The target is a YCII-related domain-containing protein from Pseudomonadota, and the binder is an antibody Fv whose residues are numbered sequentially along each chain.

Target sequence: MFIISITYKVDLSLVEQHLEAHRTYLDKYYSNGIFVISGATKPRTGGTIIARASRRVIIEAIVKEDPFYKAGIADYSIVEFVPSKARVGLETLLEG

Starting design: VH: EVQLLESGGGLVQPGGSLRLSCAASGFTVSLYNMMWVRQAPGKGLEWVSSISSYRGSTFYADTVKGRFTISRDNSKNTLYLQMNSLRAEDTAVYYCARRGFRGPFAIAYWGQGTLVTVSS VL: QSALTQPASVSGSPGQSITISCTGTSSDPGYVNERSWYQQHPGKAPKLMIYDDDERPSGVSNRFSGSKSGNTASLTISGLQAEDEADYYCSSFSLDNIWVFGTGTKVTVL

Predicted structure:
């Protein structure tokens, strides 16, 4: 699984101009089952997306489709991890 | 354990309708992208339709668009395929299937299939 | 990746290794490059043998291995046994929620 960290390089007013397009992009990747959960950071300096894919290069390609990436208003970092433990009720996250 | 049990197959005339059911156990249907895959006698596997866990979005192969409808009933933990305007080329074993979670590019679980025969 | 081509048949003797190829025509911007492999005995449902090109699900024998080079994925069966006689399919996934299966390969154990 992957952690995608988004860090804004611009004021929030400019980020908000792209926010609707960004949400539409998220809906596509929730619909195809790749995105699991996402949200803004606190303080709101960026966002976090948890994603599932087989390989990092797929996540790299998906990131380039983000309207925030295309507008050049954010930096992205990607960390892969293998889930090993989960709470009762979240065991689905441990499935291979 | 994950189990998928298809039902509702049978003999139907061209132009007829049929509804397939897939009873799921060991998991919650609404949490996964579910699909139907078919196999004509002596032929290969063909993806038919999918329903997303996200807002119930639906997807169809071009060969079935406008004739088939995938749906689910979350209270019964059941997947459906409504097949209308059936043709001879729709004759196949229909499999209910679920993709993997961490390996999302593979179909991890399959039912045993239900046979649909479209013949006059 | 609108089509995945496999050989129609592959045969081998018990104890030998065989390889089944699965070739895409070109990279489609909407398709992931990772392949999965399914074994199907006559009258039975398909079974996932390999995912993500080279990963085995729990309960699948280590005699089954996967690899990929460019647009061609390969399934290798080592130590061929009579129960390996089946049809084998590769598959790929589109980011637009479309699945494609390969043409299928009949494996015969001589």
């Amino acid at each position: 699984m992957f952690i995608i960290s988004i860090t804004y390089k611009v004021d929030l007013s400019l980020v908000e101009q792209h926010l609707e397009a960004h949400r539409t992009y998220l809906d596509k990747y929730y619909s195809n089952g790749i995105f699991v959960i996402s949200g803004a950071t606190k303080p709101r300096t960026g966002g976090t997306i948890i994603a599932r894919a087989s390989r990092r290069v797929i996540i790299e390609a998906i990131v380039k489709e983000d309207p925030f990436y295309k507008a050049g208003i954010a930096d992205y970092s990607i960390v892969e991890f293998v889930p090993s433990k989960a709470r009762v009720g979240l065991e689905t996250l441990l499935e291979g | 354990e994950v189990q998928l049990l298809e039902s509702g197959g049978g003999l139907v005339q061209p132009g007829g309708s049929l509804r397939l059911s897939c009873a799921a156990s060991g998991f919650t249907v609404s949490l996964y992208n579910m699909m139907w895959v078919r196999q004509a006698p002596g032929k290969g596997l063909e993806w038919v339709s999918s329903i997303s866990s996200y807002r119930g979005s639906t997807f169809y192969a071009d060969t079935v668009k406008g004739r088939f409808t995938i749906s689910r009933d979350n209270s019964k933990n059941t997947l459906y395929l409504q097949m209308n305007s059936l043709r001879a080329e729709d004759t196949a074993v229909y499999y209910c299937a679920r993709r993997g979670f961490r390996g999302p590019f593979a179909i991890a679980y399959w039912g045993q299939g239900t046979l649909v025969t479209v013949s006059s | 990746q609108s089509a995945l081509t496999q050989p129609a048949s592959v045969s081998g003797s018990p104890g030998q290794s065989i390889t089944i190829s699965c070739t895409g025509t070109s990279s489609d911007p909407g398709y992931v490059n990772e392949r999965s492999w399914y074994q199907q005995h006559p009258g039975k449902a398909p079974k996932l043998m390999i995912y993500d090109d080279d990963e085995r699900p729990s309960g699948v024998s280590n005699r089954f291995s996967g690899s990929k080079s460019g647009n061609t994925a390969s399934l290798t069966i080592s130590g061929l046994q009579a129960e390996d006689e089946a049809d084998y399919y590769c598959s790929s996934f589109s980011l637009d929620n479309i699945w494609v299966f390969g043409t299928g390969t009949k494996v015969t154990v001589l």

Every structure and every change in binding described here was computed by a model that scores predicted interfaces; nothing was measured.

The first step combined two heavy-chain mutations in CDR-H2, Ser52His and Tyr54Gln. The pair ranked far worse than the starting design, which remained the current lead. In that design, the Ser52 side chain hydrogen-bonded to the backbone of the target's Ser31, while Tyr54 hydrogen-bonded to target Asp27 and lay against Asp27, Tyr30 and Ser31. Glutamine has no aromatic ring, so lost ring contact may have contributed. The model gave no placement it could trust for either new side chain, so the contacts cannot say more.

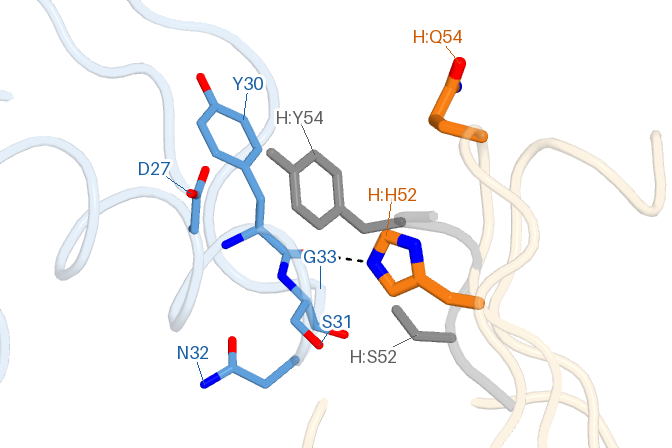
Heavy-chain Ser52His and Tyr54Gln in close-up, old side chains gray and new ones orange, with target residues Asp27, Tyr30, Ser31, Asn32 and Gly33 in blue. These views use one predicted model apiece and draw its polar contacts as dashes; the text counts only contacts that most of the models share.

The next step joined heavy-chain Tyr32His in CDR-H1 to heavy-chain Arg55Asn in CDR-H2. The model saw essentially no change, and the starting design stayed in the lead. Tyr32 had hydrogen-bonded to and packed against target Thr92 and Glu95; His32 kept only the packing on Thr92. Arg55 had formed a salt bridge with target Asp27, and Asn55 made no lasting contact. The contacts do not explain why losing so much cost so little.

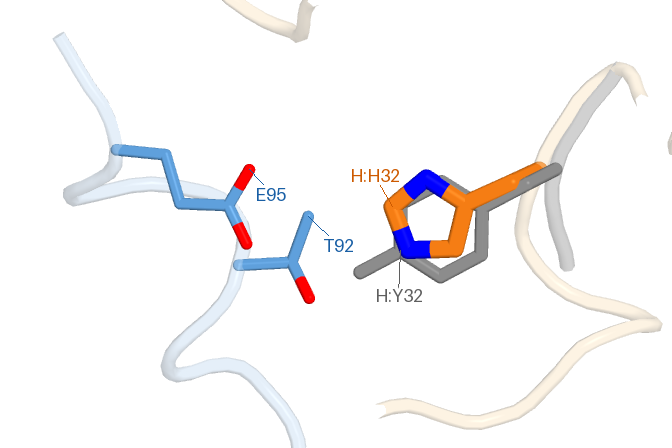
Heavy-chain Tyr32His in close-up, with target residues Thr92 and Glu95.

In the third step, two heavy-chain mutations in CDR-H3 were made together: Arg102Leu and Pro104Ile. The double mutant ranked better and became the current lead. Arg102 had rested on target Met1, Pro83 and Gly96, with its side chain hydrogen-bonded to the backbone of Glu95. Leu102 gave up that bond but packed on Met1, Glu95 and Gly96. At 104, contact moved from the target's Ala53 to its Ile34 and Arg52. The likely reason is that nonpolar side chains suited this partly nonpolar surface, though the two effects cannot be separated.

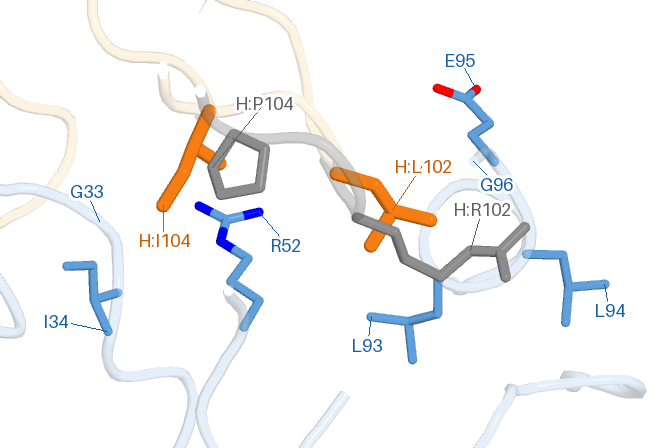
Heavy-chain Arg102Leu and Pro104Ile in close-up, with target residues Gly33, Ile34, Arg52, Leu93, Leu94, Glu95 and Gly96.

Step four paired heavy-chain Val29Phe, in CDR-H1, with heavy-chain Gly103Phe, in CDR-H3. Its predicted effect was positive, and the design carrying both was taken forward. Residue 29 made no steady contact with the target before or after. Gly103 had made none either, but Phe103 packed on the target's Gly96. Since glycine has no side chain to offer, the added aromatic surface may have helped, even though heavy-chain Phe101 lost its packing on target Arg52.

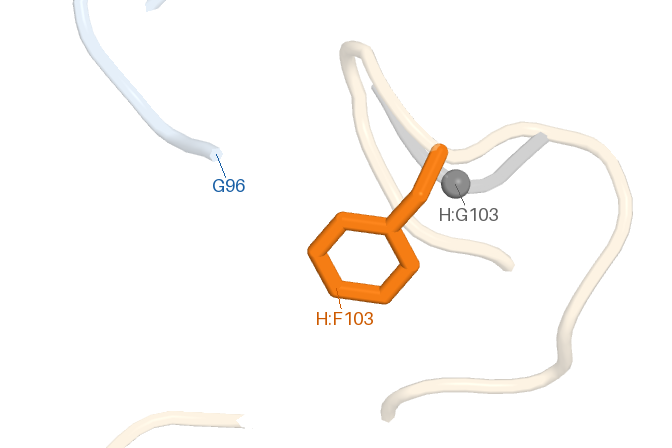
Heavy-chain Gly103Phe in close-up, with target residue Gly96.

Step five changed both chains: Ile104Thr in CDR-H3 of the heavy chain and Asn97Tyr in CDR-L3 of the light chain. By the model, this version was far less likely to bind, so the lead was unchanged. Ile104 had packed on target Ile34 and Arg52, whereas Thr104 held no steady contact. Light-chain Tyr97 did the opposite, keeping Asn97's packing on target Asn32 and adding Ser31. Threonine's smaller, more polar side chain is a plausible culprit, but the light-chain change was not tested apart from it.

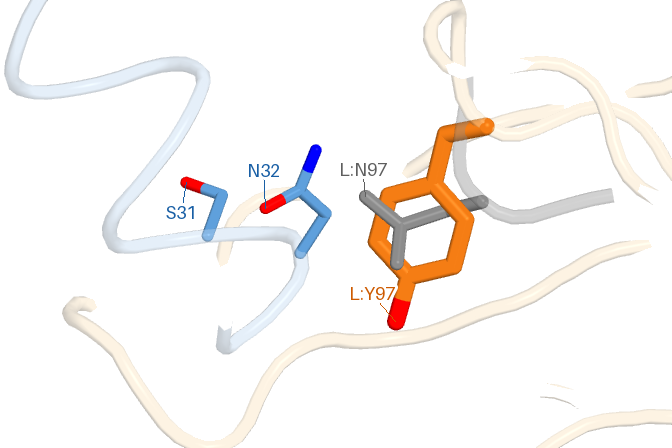
Light-chain Asn97Tyr in close-up, with target residues Ser31 and Asn32.

Step six made one mutation, heavy-chain Gly100Ser in CDR-H3. It was expected to enhance affinity, and the serine was kept in the new lead. Gly100 had no steady contact with the target; Ser100 packed on its Glu95. Nearby, heavy-chain Leu31 gained packing on target Thr92, Phe101 on Arg52 and Leu102 on Leu94. With nothing else mutated, the gain belongs to this substitution, perhaps because even a small side chain added contact where glycine had none.

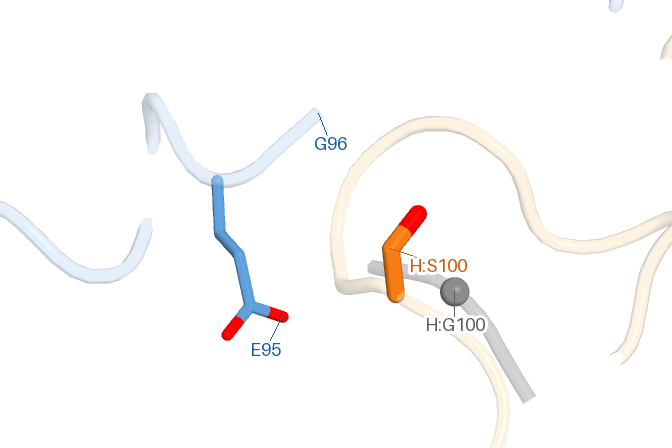
Heavy-chain Gly100Ser in close-up, with target residues Glu95 and Gly96.

For step seven, heavy-chain Met34Val in CDR-H1 was combined with light-chain Asn97Gly in CDR-L3. The combination ranked higher than the current lead and replaced it. Residue 34 touched nothing on the target in either form. The Asn97 side chain had hydrogen-bonded to the backbone of target Ser31 and packed on Asn32, while Gly97 made only slight contact with Asn32. The local contacts therefore do not account for the improvement. Elsewhere, heavy-chain Phe59 gained packing on target Ser31, and Tyr109 on Glu95.

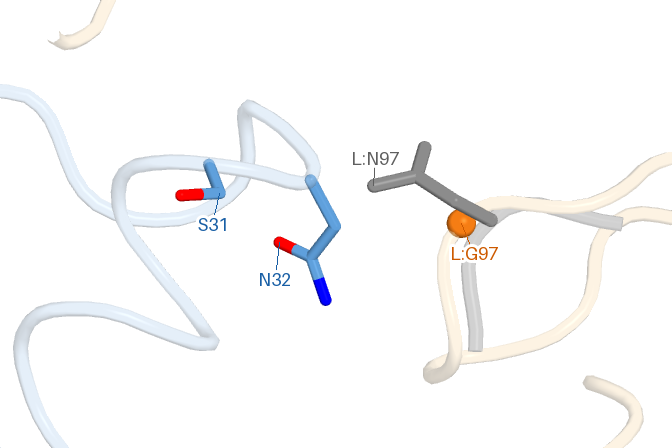
Light-chain Asn97Gly in close-up, with target residues Ser31 and Asn32.

Step eight brought in two heavy-chain CDR-H3 mutations, Arg98Glu and Phe103His. The predicted effect was strongly negative, and the lead stood. Arg98 had formed a salt bridge with the target's Glu95; Glu98 reversed the charge and made no steady contact. His103 still packed on target Gly96 and added a side-chain hydrogen bond to its backbone. Loss of the charge pairing probably hurt, although Phe103 was replaced at the same time.

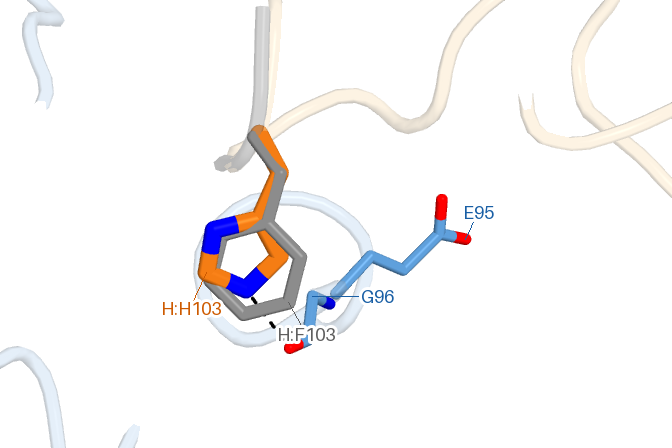
Heavy-chain Phe103His in close-up, with target residues Glu95 and Gly96.

Step nine altered the light chain twice, with Asp52Thr in CDR-L2 and Gly97Arg in CDR-L3. It ranked far lower than the lead, which was kept. Thr52 packed on target Ser54 just as Asp52 had. Arg97 gained a hydrogen bond to target Ser31 and packed on Ser31 and Asn32. Against that, heavy-chain Phe59 lost its packing on Ser31, and heavy-chain Ser100 lost its packing on Glu95 and Gly96. More contact at one position did not mean a better prediction overall, and the contacts do not settle which mutation mattered.

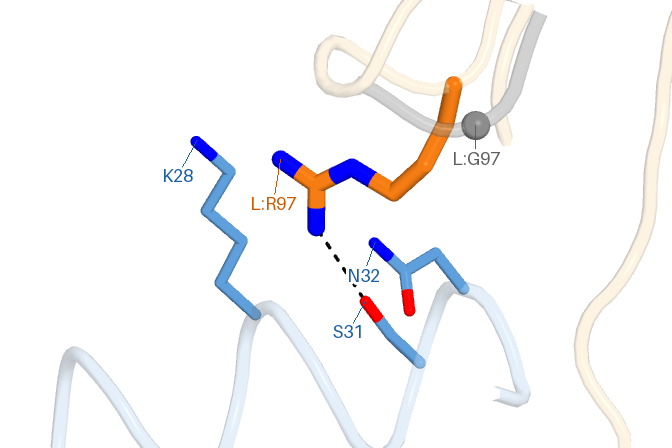
Light-chain Gly97Arg in close-up, with target residues Lys28, Ser31 and Asn32.

Step ten put heavy-chain Phe101Asn, in CDR-H3, together with light-chain Phe93Trp, in CDR-L3. The pair was expected to reduce affinity sharply and was not carried forward. Phe101 had packed on the target's Val36, Arg52, Thr92 and Leu93, with backbone hydrogen bonds to Arg52 and Glu95. Asn101 kept only a faint touch on Thr92. Trp93 did gain packing on target Asn32 and Ile34. A small polar side chain could not replace the phenylalanine's broad nonpolar contact, a likely factor, but the whole predicted pose also shifted.

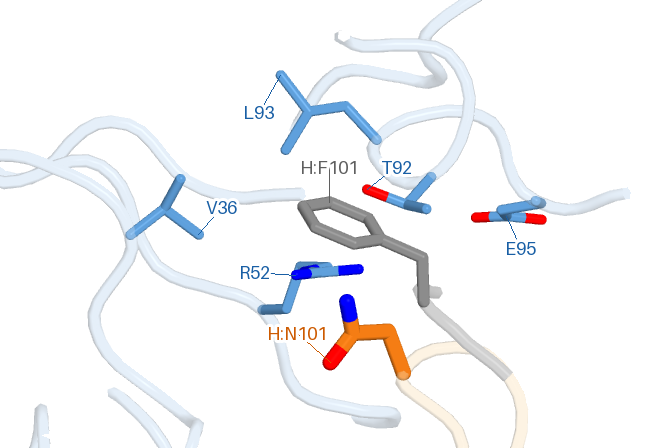
Heavy-chain Phe101Asn in close-up, with target residues Val36, Arg52, Thr92, Leu93 and Glu95.

Step eleven returned two heavy-chain CDR-H3 positions to their starting residues, through Leu102Arg and Ile104Pro. This version ranked worse, and the lead held. Arg102 kept the packing on target Leu94, Glu95 and Gly96 and the backbone-to-backbone hydrogen bond with Glu95, but lost Met1. Pro104 kept Ile34 and Arg52 and even added Ala53. Giving up leucine's nonpolar contact with Met1 may have mattered; otherwise the local contacts changed little.

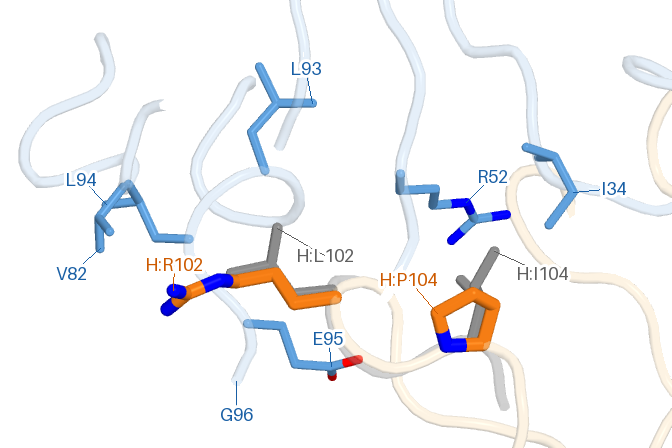
Heavy-chain Leu102Arg and Ile104Pro in close-up, with target residues Ile34, Arg52, Val82, Leu93, Leu94, Glu95 and Gly96.

Step twelve changed two heavy-chain phenylalanines, with Phe59Tyr in CDR-H2 and Phe105Gln in CDR-H3. The double mutant was far less likely to bind, by the model, and the lead did not change. Phe105 had packed on target Ile34, Ala53, Ser54 and Ile58, while Gln105 only grazed Ser54 and Ile58. Tyr59 likewise reduced Phe59's packing on Ser31 to slight contact. Putting a polar side chain at 105 probably weakened the nonpolar contact there, but the share owed to each mutation is unknown.

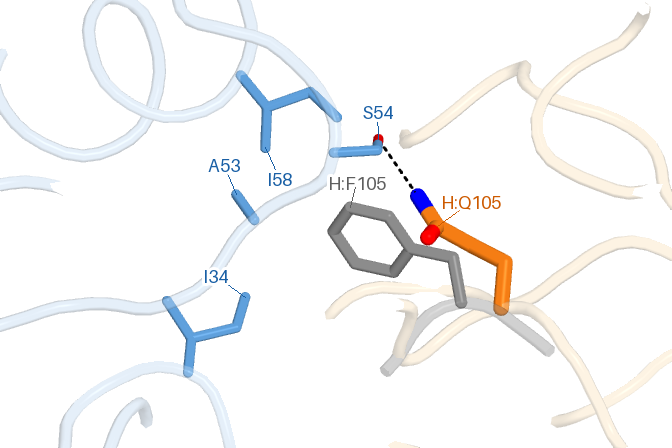
Heavy-chain Phe105Gln in close-up, with target residues Ile34, Ala53, Ser54 and Ile58.

Step thirteen combined heavy-chain Leu102Val, in CDR-H3, with light-chain Leu95Glu, in CDR-L3. It ranked far worse, leaving the lead in place. Val102 packed on the target's Leu93 and Glu95 but lost Met1, Leu94, Gly96 and the backbone hydrogen bond with Glu95. Light-chain Glu95 kept its packing on target Tyr29 and its backbone hydrogen bond to Asn32, but lost Ile62 and sat near the like-charged target Glu65. The shorter side chain and the charge repulsion are both plausible causes.

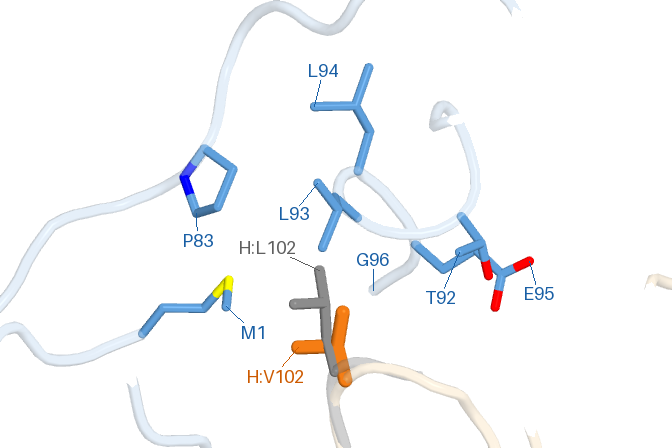
Heavy-chain Leu102Val in close-up, with target residues Met1, Pro83, Thr92, Leu93, Leu94, Glu95 and Gly96.

Step fourteen joined heavy-chain Tyr54Val in CDR-H2 to light-chain Glu34Ser in CDR-L1. A large negative effect was predicted, and the lead was retained. Val54 kept Tyr54's packing on target Tyr30 but lost Asp27, including the hydrogen bond, and Ser31. Light-chain Glu34 had hydrogen-bonded to target Ser54 and formed a salt bridge with Arg55; Ser34 barely reached either. Valine cannot hydrogen-bond through its side chain and serine carries no charge, so either loss could have contributed.

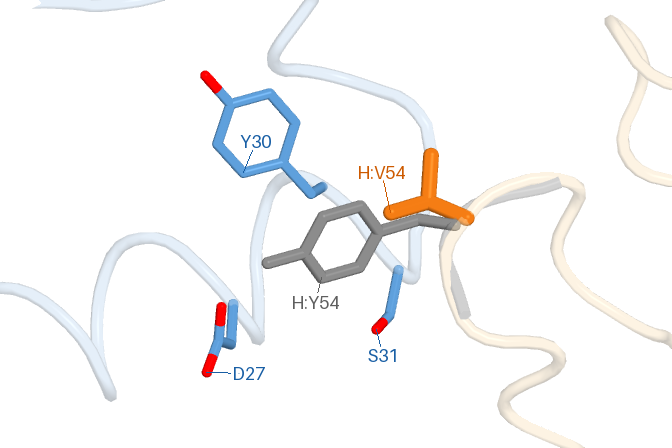
Heavy-chain Tyr54Val in close-up, with target residues Asp27, Tyr30 and Ser31.

Step fifteen was a single mutation, heavy-chain Phe105Trp in CDR-H3. It ranked far worse than the lead, which again remained. Trp105 gained a hydrogen bond to target Ser54 and kept Ile58, but lost the packing on Ile34 and Ala53. Heavy-chain Ser100 also lost its contacts with Glu95 and Gly96. Because the mutation stood alone, the drop is its own; tryptophan's larger side chain may simply have suited this site less well.

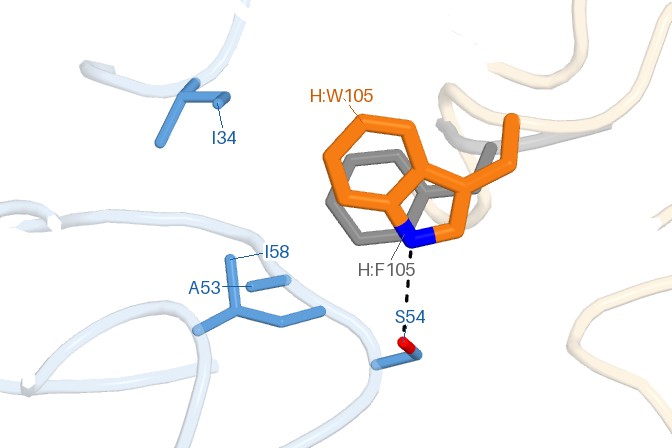
Heavy-chain Phe105Trp in close-up, with target residues Ile34, Ala53, Ser54 and Ile58.

The overall best was therefore the design from step seven, which ranked far better than the starting design.

Final design: VH: EVQLLESGGGLVQPGGSLRLSCAASGFTFSLYNVMWVRQAPGKGLEWVSSISSYRGSTFYADTVKGRFTISRDNSKNTLYLQMNSLRAEDTAVYYCARRSFLFIFAIAYWGQGTLVTVSS VL: QSALTQPASVSGSPGQSITISCTGTSSDPGYVNERSWYQQHPGKAPKLMIYDDDERPSGVSNRFSGSKSGNTASLTISGLQAEDEADYYCSSFSLDGIWVFGTGTKVTVL

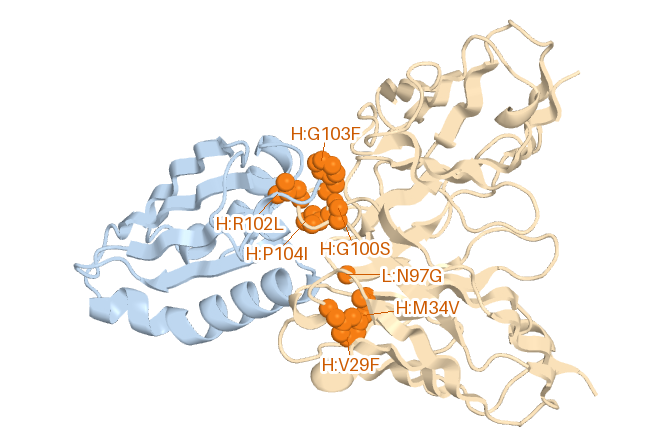
The whole final complex, with the target in pale blue, the binder in pale orange and the side chains that differ from the start as orange spheres.

For this target, the predictions favored a largely nonpolar heavy-chain CDR-H3 flanked by well-matched polar and charged contacts. Phe105 had the clearest support: tryptophan alone ranked far worse, and glutamine did too, in a pair. Leucine at 102, isoleucine at 104 and phenylalanine at 101 and 103 were also favored, though their alternatives were tested only in combinations. Serine at 100 helped by itself.

Around that core, the predictions favored Arg98 opposite target Glu95, light-chain Glu34 opposite Arg55, and an aromatic, hydrogen-bonding Tyr54 near Asp27. Light-chain position 97 seemed to prefer glycine to larger residues, again only in paired tests. What to avoid, by the same predictions, was reversing charge at 98, placing a negative charge at light-chain 95 near target Glu65, or putting polar side chains at 101, 104 or 105. Not every contact counted equally: in the starting design, those of Tyr32 and Arg55 were weakened or lost together with no predicted penalty.